# Shaping a minibinder against a DUF7660 protein

The target was a bacterial DUF7660 domain-containing protein, and the sequence used may represent just one domain of it. Its binding site combined several helices with loops bearing tyrosine, serine and glycine residues.

Target sequence: MEHKQHKLKTEMATKLRDALEQVSDERSFVEFLAHLATDWFTEAEIEATMPSSPYSSGVLGWENGSIGAFLEASCAWANASTKGLKYYTPSENPWRRAADILMAGKIYE

Starting minibinder, 79 residues: MKPLSVQSPFLTDEQVYEILDEMYERIKNGEDPKEVVRELGEKYRFNLGLRMLYKILEEINDEKYKKILEATKEVIKER

Here is the predicted structure of the unmutated complex.
Amino acid sequence: MEHKQHKLKTEMATKLRDALEQVSDERSFVEFLAHLATDWFTEAEIEATMPSSPYSSGVLGWENGSIGAFLEASCAWANASTKGLKYYTPSENPWRRAADILMAGKIYE
Amino acid sequence: MKPLSVQSPFLTDEQVYEILDEMYERIKNGEDPKEVVRELGEKYRFNLGLRMLYKILEEINDEKYKKILEATKEVIKER
Repeated sequence: MEHKQHKLKTEMATKLRDALEQVSDERSFVEFLAHLATDWFTEAEIEATMPSSPYSSGVLGWENGSIGAFLEASCAWANASTKGLKYYTPSENPWRRAADILMAGKIYE
Repeated sequence: MKPLSVQSPFLTDEQVYEILDEMYERIKNGEDPKEVVRELGEKYRFNLGLRMLYKILEEINDEKYKKILEATKEVIKER
């Protein structure tokens, strides 16, 4: 059971990361959005039957569970990361920069 | 190093373990675990959220990081 769930989680994370890495134009940005949405719904499905601890993120790593929290996190992260962070260099491509900001909305609280 | 299924999009697994080992070394050297988690949690907050950190520590399930796991839980409870 845990090996199969670990494999699913790893495959979901890889798929989302790959989609982000491919963002370079509107088409690939929209593809990324679709993967991000699928990631959220997949976590919601798993959490409905196997809820994570209240001290934890969801099983796929979502920290924000409402539209408002997600948007606020994206905005705050974007403002803080304009000149880069220790492990992040903003892309000169605005589609990729926008995708990074939305991805940050998943994990920044 | 155990591969992680819960991943930050802005860190490699190796970088996550580097952060954990930084926390571990400071605690080993006598610093209060909660203060270490607060400080390093703040330092890396744009790459790794505390609730994601907690989930990762649950997955790793290694005695080496037990004090970090417990401290992370306590810091989250304070919010």

The site included a hydrophobic patch around target Trp77, Tyr87 and Ile107, and a loop running from target Ser53 to Glu63. All structures and binding outcomes described here were computed rather than measured. Each round made substitutions in the baseline, the best binder up to that point, and only a variant that surpassed it was carried forward.

## The serine-rich loop and the hydrophobic patch

Round 1 changed lysine 55 to glutamine in the binder's third helix. Against the target, this variant was predicted to perform better, and it became the baseline. Lysine had hydrogen-bonded to target Ser52, whereas glutamine bonded to target Ser57 and the backbone of Gly58 and Val59. An amide both donates and accepts hydrogen bonds, which probably suited this loop.

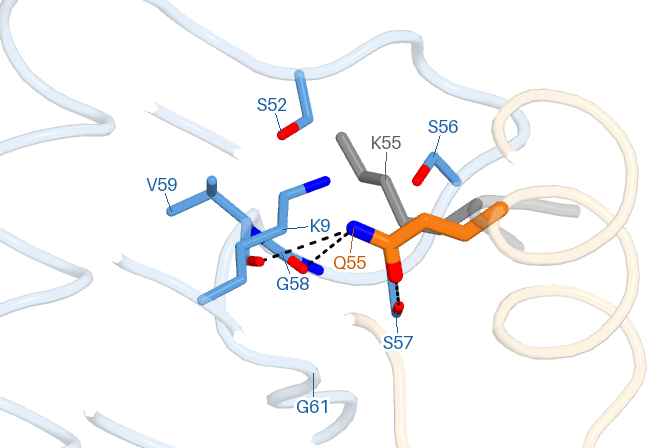
Lysine 55 (gray, the old side chain) to glutamine (orange, the new), with target residues including Ser52, Ser57, Gly58 and Val59 in blue. Each close-up shows one of several predicted models, with close polar atoms joined by dashes; the text goes by what most predictions agree on, which may be fewer bonds.

Round 2 changed phenylalanine 10 to methionine in the binder's opening loop. The predicted verdict was that binding worsened. The ring had lain against target Trp77, Tyr88, Asp100, Met103, Ala104 and Ile107, but methionine kept only Trp77 and Tyr88. A flexible chain apparently filled this pocket less well than a broad ring.

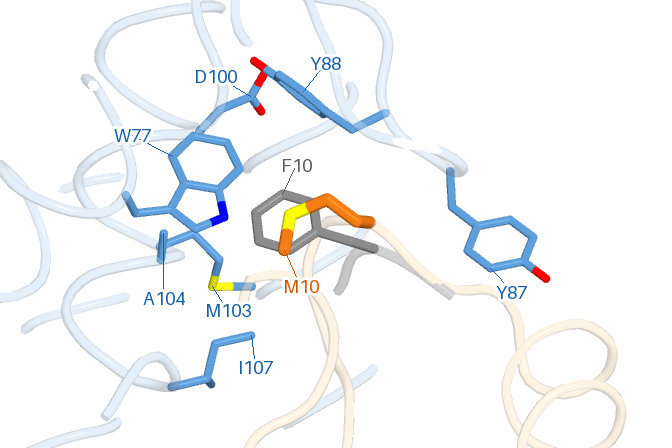
Phenylalanine 10 to methionine, beside target Trp77, Tyr88, Met103 and Ile107.

Round 3 changed phenylalanine 10 to leucine, and the expected affinity for the target was reduced. Leucine reached only target Trp77 and Ile107. Since both replacements were hydrophobic, the pocket seemed to favor the size and flatness of phenylalanine, which stayed.

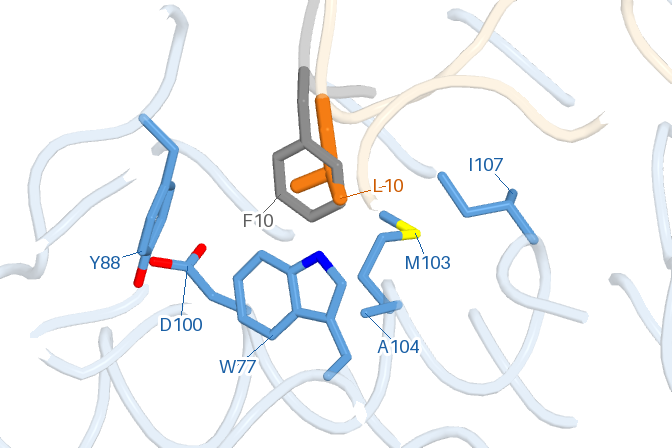
Phenylalanine 10 to leucine, beside target Trp77, Tyr88, Ala104 and Ile107.

## Around target Tyr87, His6 and Ser57

Round 4 paired asparagine 47 to leucine, in the binder's central loop, with valine 75 to isoleucine, in its fourth helix. When these were modeled, the stability of the complex was essentially unaffected, and neither was kept. Leucine added target Leu85 to the existing contact with Tyr87, but binder Tyr44 lost its own hold on Tyr87, perhaps offsetting the gain. Position 75 made no lasting target contact in either form.

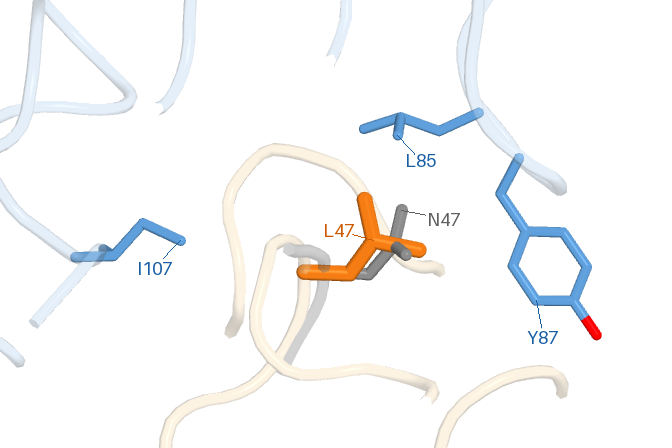
Asparagine 47 to leucine, near target Leu85, Tyr87 and Ile107.

Round 5 introduced glutamate 59 to aspartate in the third helix. The binder was predicted to be neither tighter nor weaker, so glutamate stayed. The shorter acid gave up packing and a hydrogen bond with target His6 for a salt bridge to Lys9, while also approaching the like-charged target Glu2. These effects may have balanced.

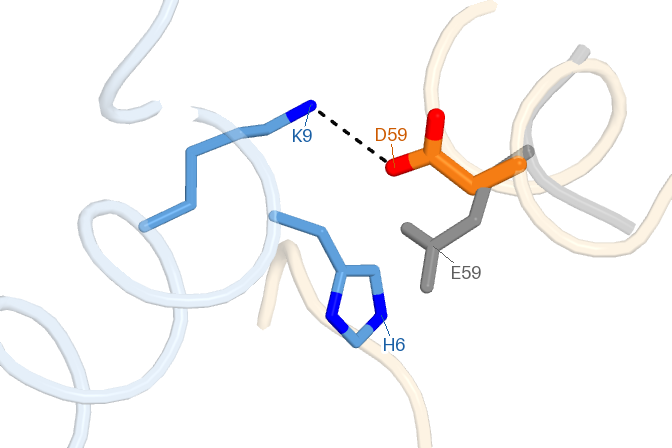
Glutamate 59 to aspartate, with target His6 and Lys9.

Round 6 combined arginine 51 to valine with glutamine 55 to serine, both in the third helix. The variant was predicted to perform worse than the baseline. Arginine had bonded to the backbone of target Pro54, lain along Tyr55 to Ser57 and paired with Glu109, while glutamine held the next stretch of loop. Shorter side chains plausibly lacked that reach, but the variant could not be placed reliably on the target, and neither substitution could be singled out.

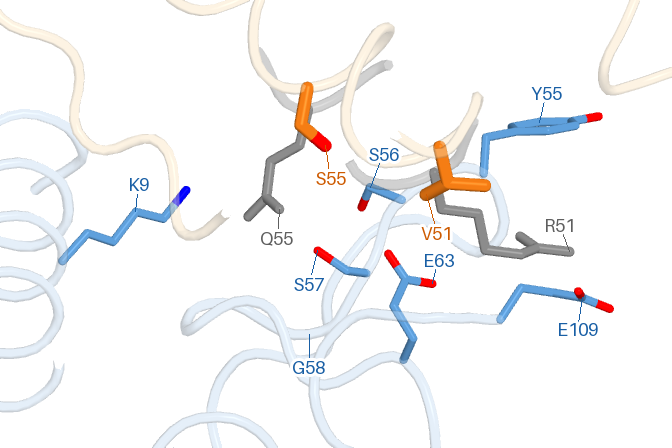
Arginine 51 to valine and glutamine 55 to serine, with target Tyr55, Ser57, Gly58 and Glu109.

Round 7 joined tyrosine 44 to lysine, in the second helix, with glutamate 59 to aspartate. The computed verdict was poorer binding, and no dependable bound arrangement emerged. Because the aspartate alone had been neutral, lysine was the likelier cause. It removed a ring that had rested on target Tyr87 and may have brought positive charge too near target Lys86.

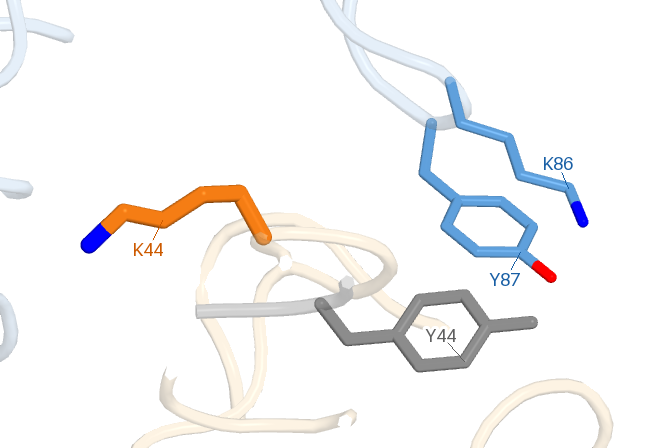
Tyrosine 44 to lysine, with the variant overlaid on the earlier design's pose beside target Lys86 and Tyr87.

Round 8 changed asparagine 47 to phenylalanine. Predicted affinity improved, and the variant became the baseline. Where asparagine had met only target Tyr87, the ring also covered Leu85 and Lys86. Leucine had brought no gain in round 4, so a broad aromatic face seemed more useful than hydrophobicity alone. The improvement came even though binder Phe10 lost contact with target Asp100 and Met103, and binder Arg51 lost its salt bridge.

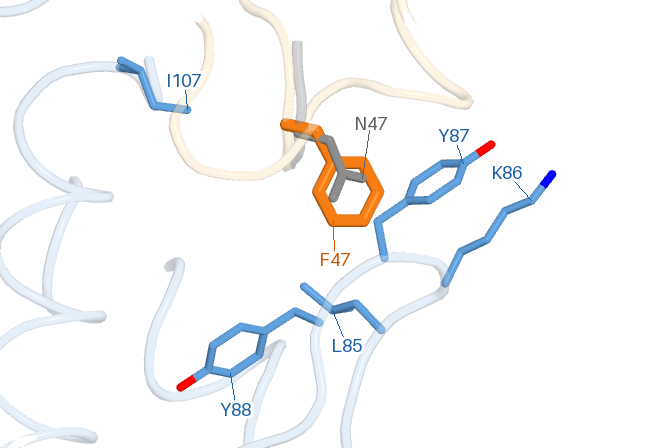
Asparagine 47 to phenylalanine, beside target Leu85, Lys86, Tyr87 and Tyr88.

## The binder's loops and their neighbors

Round 9 changed arginine 45 to leucine in the central loop. The modeled complex was destabilized, and arginine stayed. Leucine still lay against target Tyr108 but could not replace arginine's hydrogen bond to it. Binder Arg51 also lost its bond to target Pro54, and new links to target Glu109 apparently did not compensate. The position may have preferred a polar or positively charged side chain.

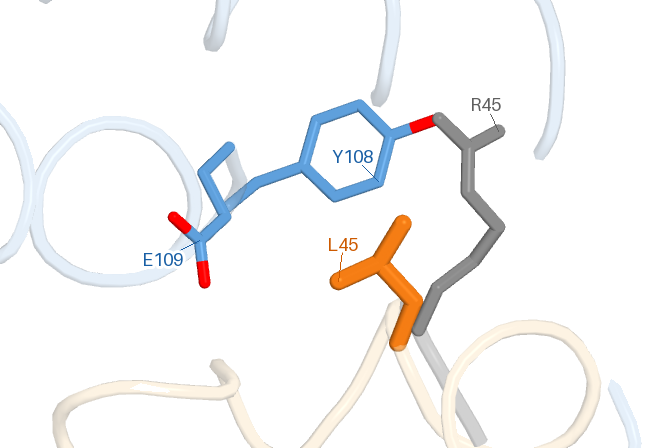
Arginine 45 to leucine, with target Tyr108 and Glu109.

Round 10 introduced leucine 50 to glutamine in the third helix. The design became a tighter binder in the prediction and was adopted as the baseline. Leucine had only grazed target Glu63 and Glu109, and glutamine only grazed Glu63, so the contacts did not explain the gain. A polar group may simply have sat more comfortably beside these acids.

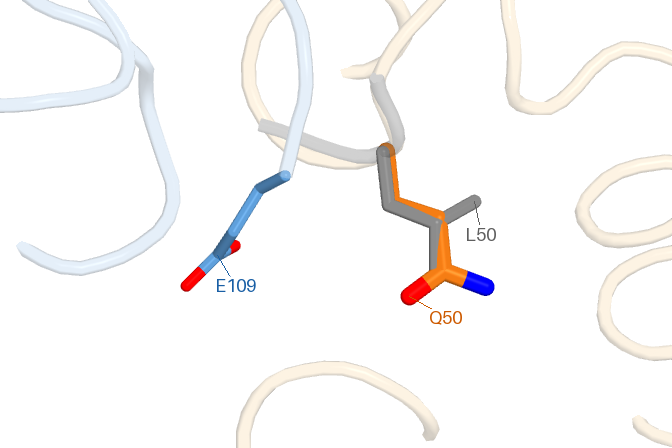
Leucine 50 to glutamine, near target Glu109.

Round 11 changed leucine 48 to isoleucine in the central loop. The variant was predicted to perform on par with the baseline and was set aside. Leucine had no persistent target contact, and isoleucine merely brushed target Ile107, consistent with a conservative exchange at the margin of the interface.

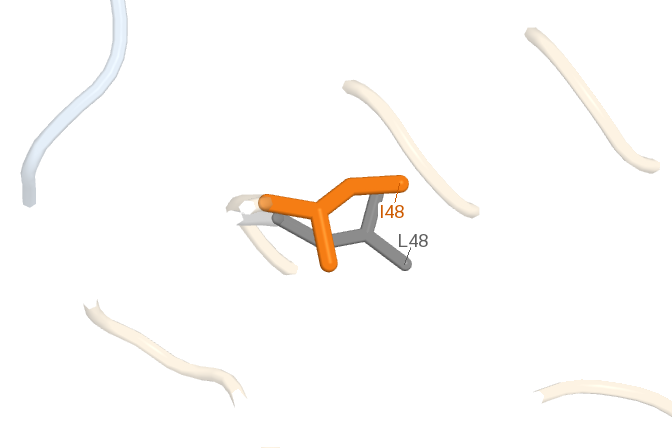
Leucine 48 to isoleucine, with no target residue near enough to be drawn.

Round 12 changed leucine 11 to alanine in the opening loop. The predicted verdict was that binding worsened greatly. Leucine had rested against target Tyr87, whereas alanine made only a glancing contact with target Arg17. A methyl group was presumably too small to help enclose the tyrosine ring, and leucine was retained.

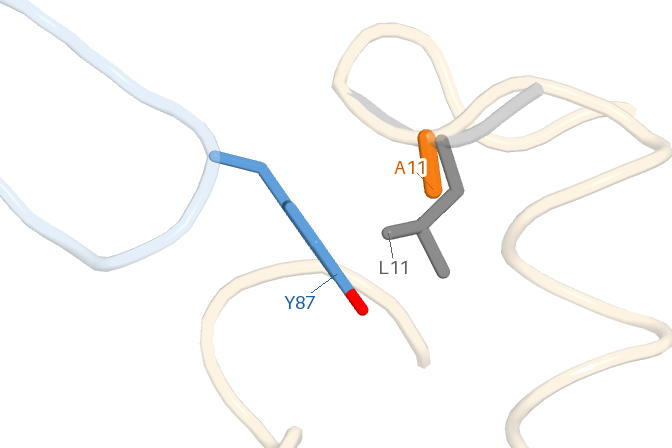
Leucine 11 to alanine, beside target Tyr87.

Round 13 combined arginine 45 to lysine with phenylalanine 46 to histidine. Computed affinity improved, and both entered the baseline. Histidine preserved the packing against target Trp77, Ala80, Leu85 and Tyr108, along with the backbone hydrogen bond to Trp77. It also added a hydrogen bond to Tyr108, which binder position 45 now scarcely reached. The polar ring may have taken over arginine's role, although neither substitution was tested alone.

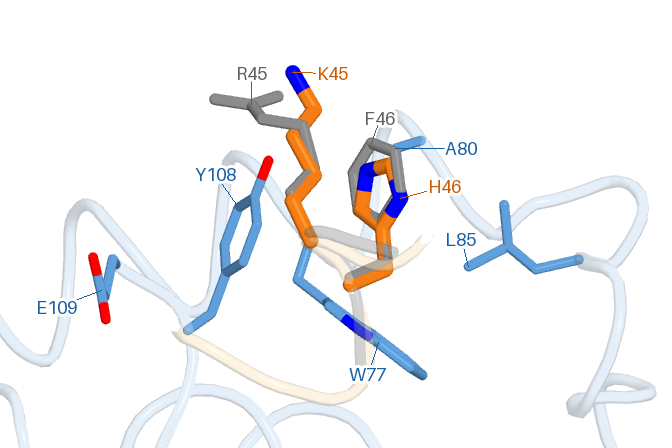
Arginine 45 to lysine and phenylalanine 46 to histidine, with target Trp77, Ala80, Leu85 and Tyr108.

## The two ends of the binder

Round 14 paired proline 3 to lysine with arginine 79 to glutamine, at opposite ends of the chain. When they were modeled, the complex was destabilized. Position 3 remained marginal, with lysine skimming target His6 and Thr10, while glutamine lost arginine's salt bridge to target Glu109. Either the missing charge pair or the loss of proline's rigidity could have contributed.

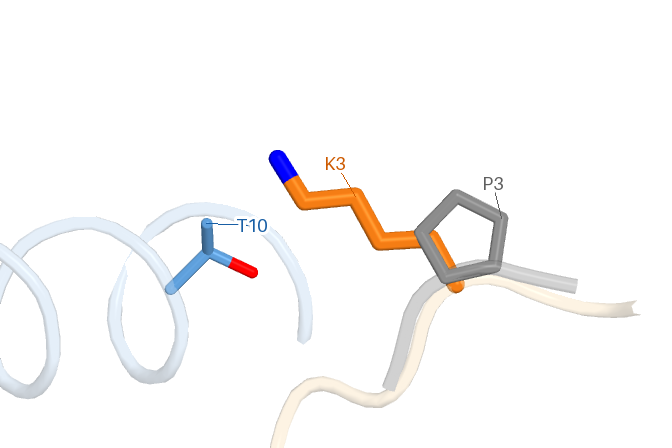
Proline 3 to lysine, near target Thr10.

Round 15 introduced lysine 77 to alanine, in the fourth helix, together with arginine 79 to glutamine. The result was a weaker predicted binder, and the baseline stood. Alanine lost most of lysine's packing against target Tyr55, and the bridge to target Glu109 disappeared again. The shared loss suggested that binder Arg79 mattered, though its substitution was never isolated.

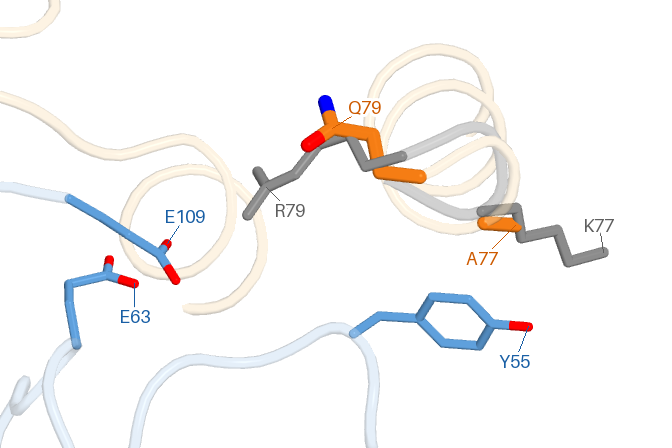
Lysine 77 to alanine and arginine 79 to glutamine, with target Tyr55, Glu63 and Glu109.

Round 16 combined glutamine 7 to glycine, in the opening loop, with isoleucine 68 to valine, in the fourth helix. This variant was predicted to outperform the baseline and replaced it. Glutamine had lightly touched target Ala13 and Arg17, and neither new residue made sustained target contact. Elsewhere, binder Gln55 exchanged its hydrogen bond to target Val59 for one to Lys9. These small shifts neither explained the gain nor showed which substitution produced it.

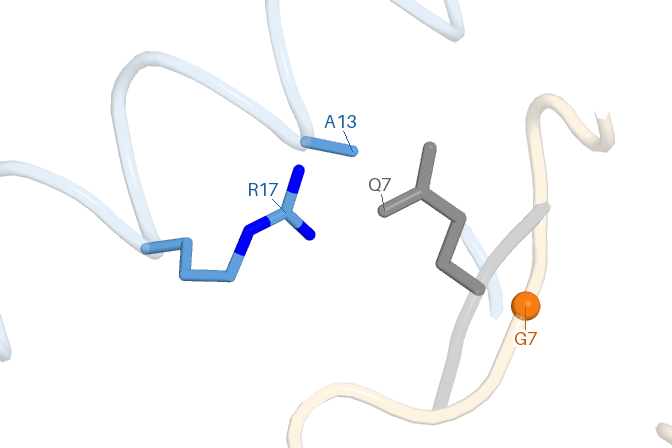
Glutamine 7 to glycine, near target Ala13 and Arg17.

## The third helix against the serine-rich loop

Round 17 paired tyrosine 54 to lysine with glutamine 55 to asparagine. The computed verdict was far poorer binding, and both were discarded. Lysine replaced the ring's packing against target Tyr55 and Ser56 with a hydrogen bond to Ser56. Asparagine bonded to target Ser56 and Ser57 but no longer reached Lys9, Gly58 or Val59. Binder Arg51 also lost its backbone bond to target Ser57, suggesting that the pair disturbed the fit of the whole loop.

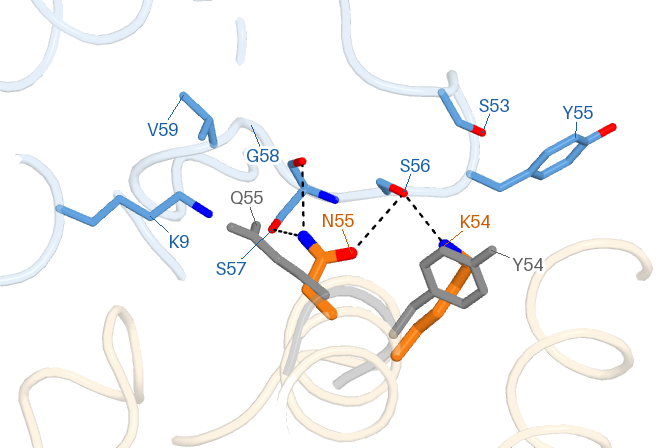
Tyrosine 54 to lysine and glutamine 55 to asparagine, with target Lys9 and Tyr55 through Val59.

Round 18 changed arginine 51 to isoleucine. Predicted affinity was sharply reduced, and arginine stayed. Instead of following target Pro54 through Ser57, isoleucine lay against Gly58, Gly61 and Glu63, while binder Ser5 lost contact with target His6 and Lys9. The short, branched side chain probably could not support the loop as arginine had, allowing the interface to shift.

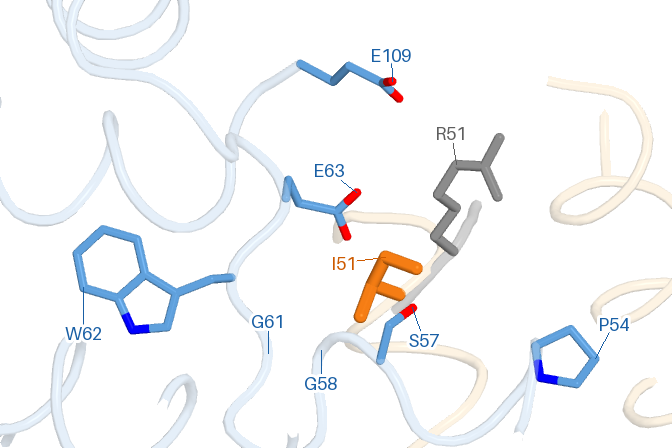
Arginine 51 to isoleucine, with target Pro54, Ser57, Gly58, Gly61 and Glu63.

## The interface as a whole

The best design was the baseline established in round 16, which was predicted to bind far better than the starting minibinder. It carried glutamine 7 to glycine, arginine 45 to lysine, phenylalanine 46 to histidine, asparagine 47 to phenylalanine, leucine 50 to glutamine, lysine 55 to glutamine and isoleucine 68 to valine. Its interface was modeled with confidence.

Final sequence: MKPLSVGSPFLTDEQVYEILDEMYERIKNGEDPKEVVRELGEKYKHFLGQRMLYQILEEINDEKYKKVLEATKEVIKER

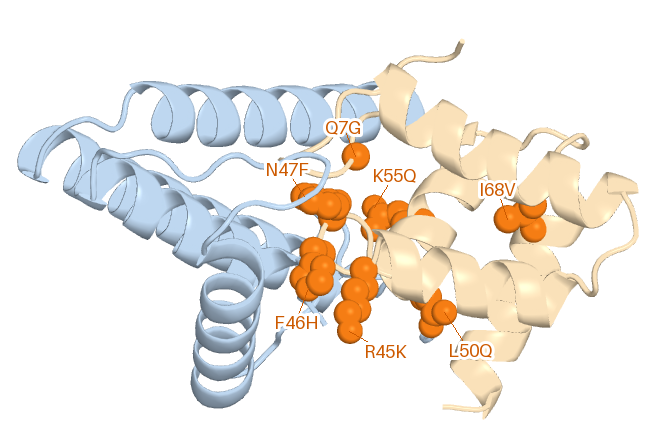
The final complex, with the target in pale blue, the binder in pale orange and the side chains that differ from the start as orange spheres.

At the hydrophobic patch, the predictions favored large, well-fitted binder side chains: phenylalanine at position 10 in the pocket by target Trp77, and leucine at 11, phenylalanine at 47 and probably tyrosine at 44 around target Tyr87. They also favored histidine at binder position 46, a ring able to hydrogen-bond to target Tyr108, when accompanied by lysine at 45.

Along the target's serine-rich loop, the predictions favored long, hydrogen-bonding side chains, namely binder Arg51 and Gln55, with polar Gln50 nearby. Evidence from paired substitutions also supported keeping binder Tyr54 and Lys77 against target Tyr55, and binder Arg79 opposite target Glu109.

The binder changes most strongly disfavored were alanine at 11, isoleucine at 51, and lysine at 54 together with asparagine at 55. The predictions also argued against nonaromatic replacements at 10, leucine at 45 and probably lysine at 44. Overall, they favored broad packing where the target offered rings, and polar groups with enough reach where it offered loop backbone.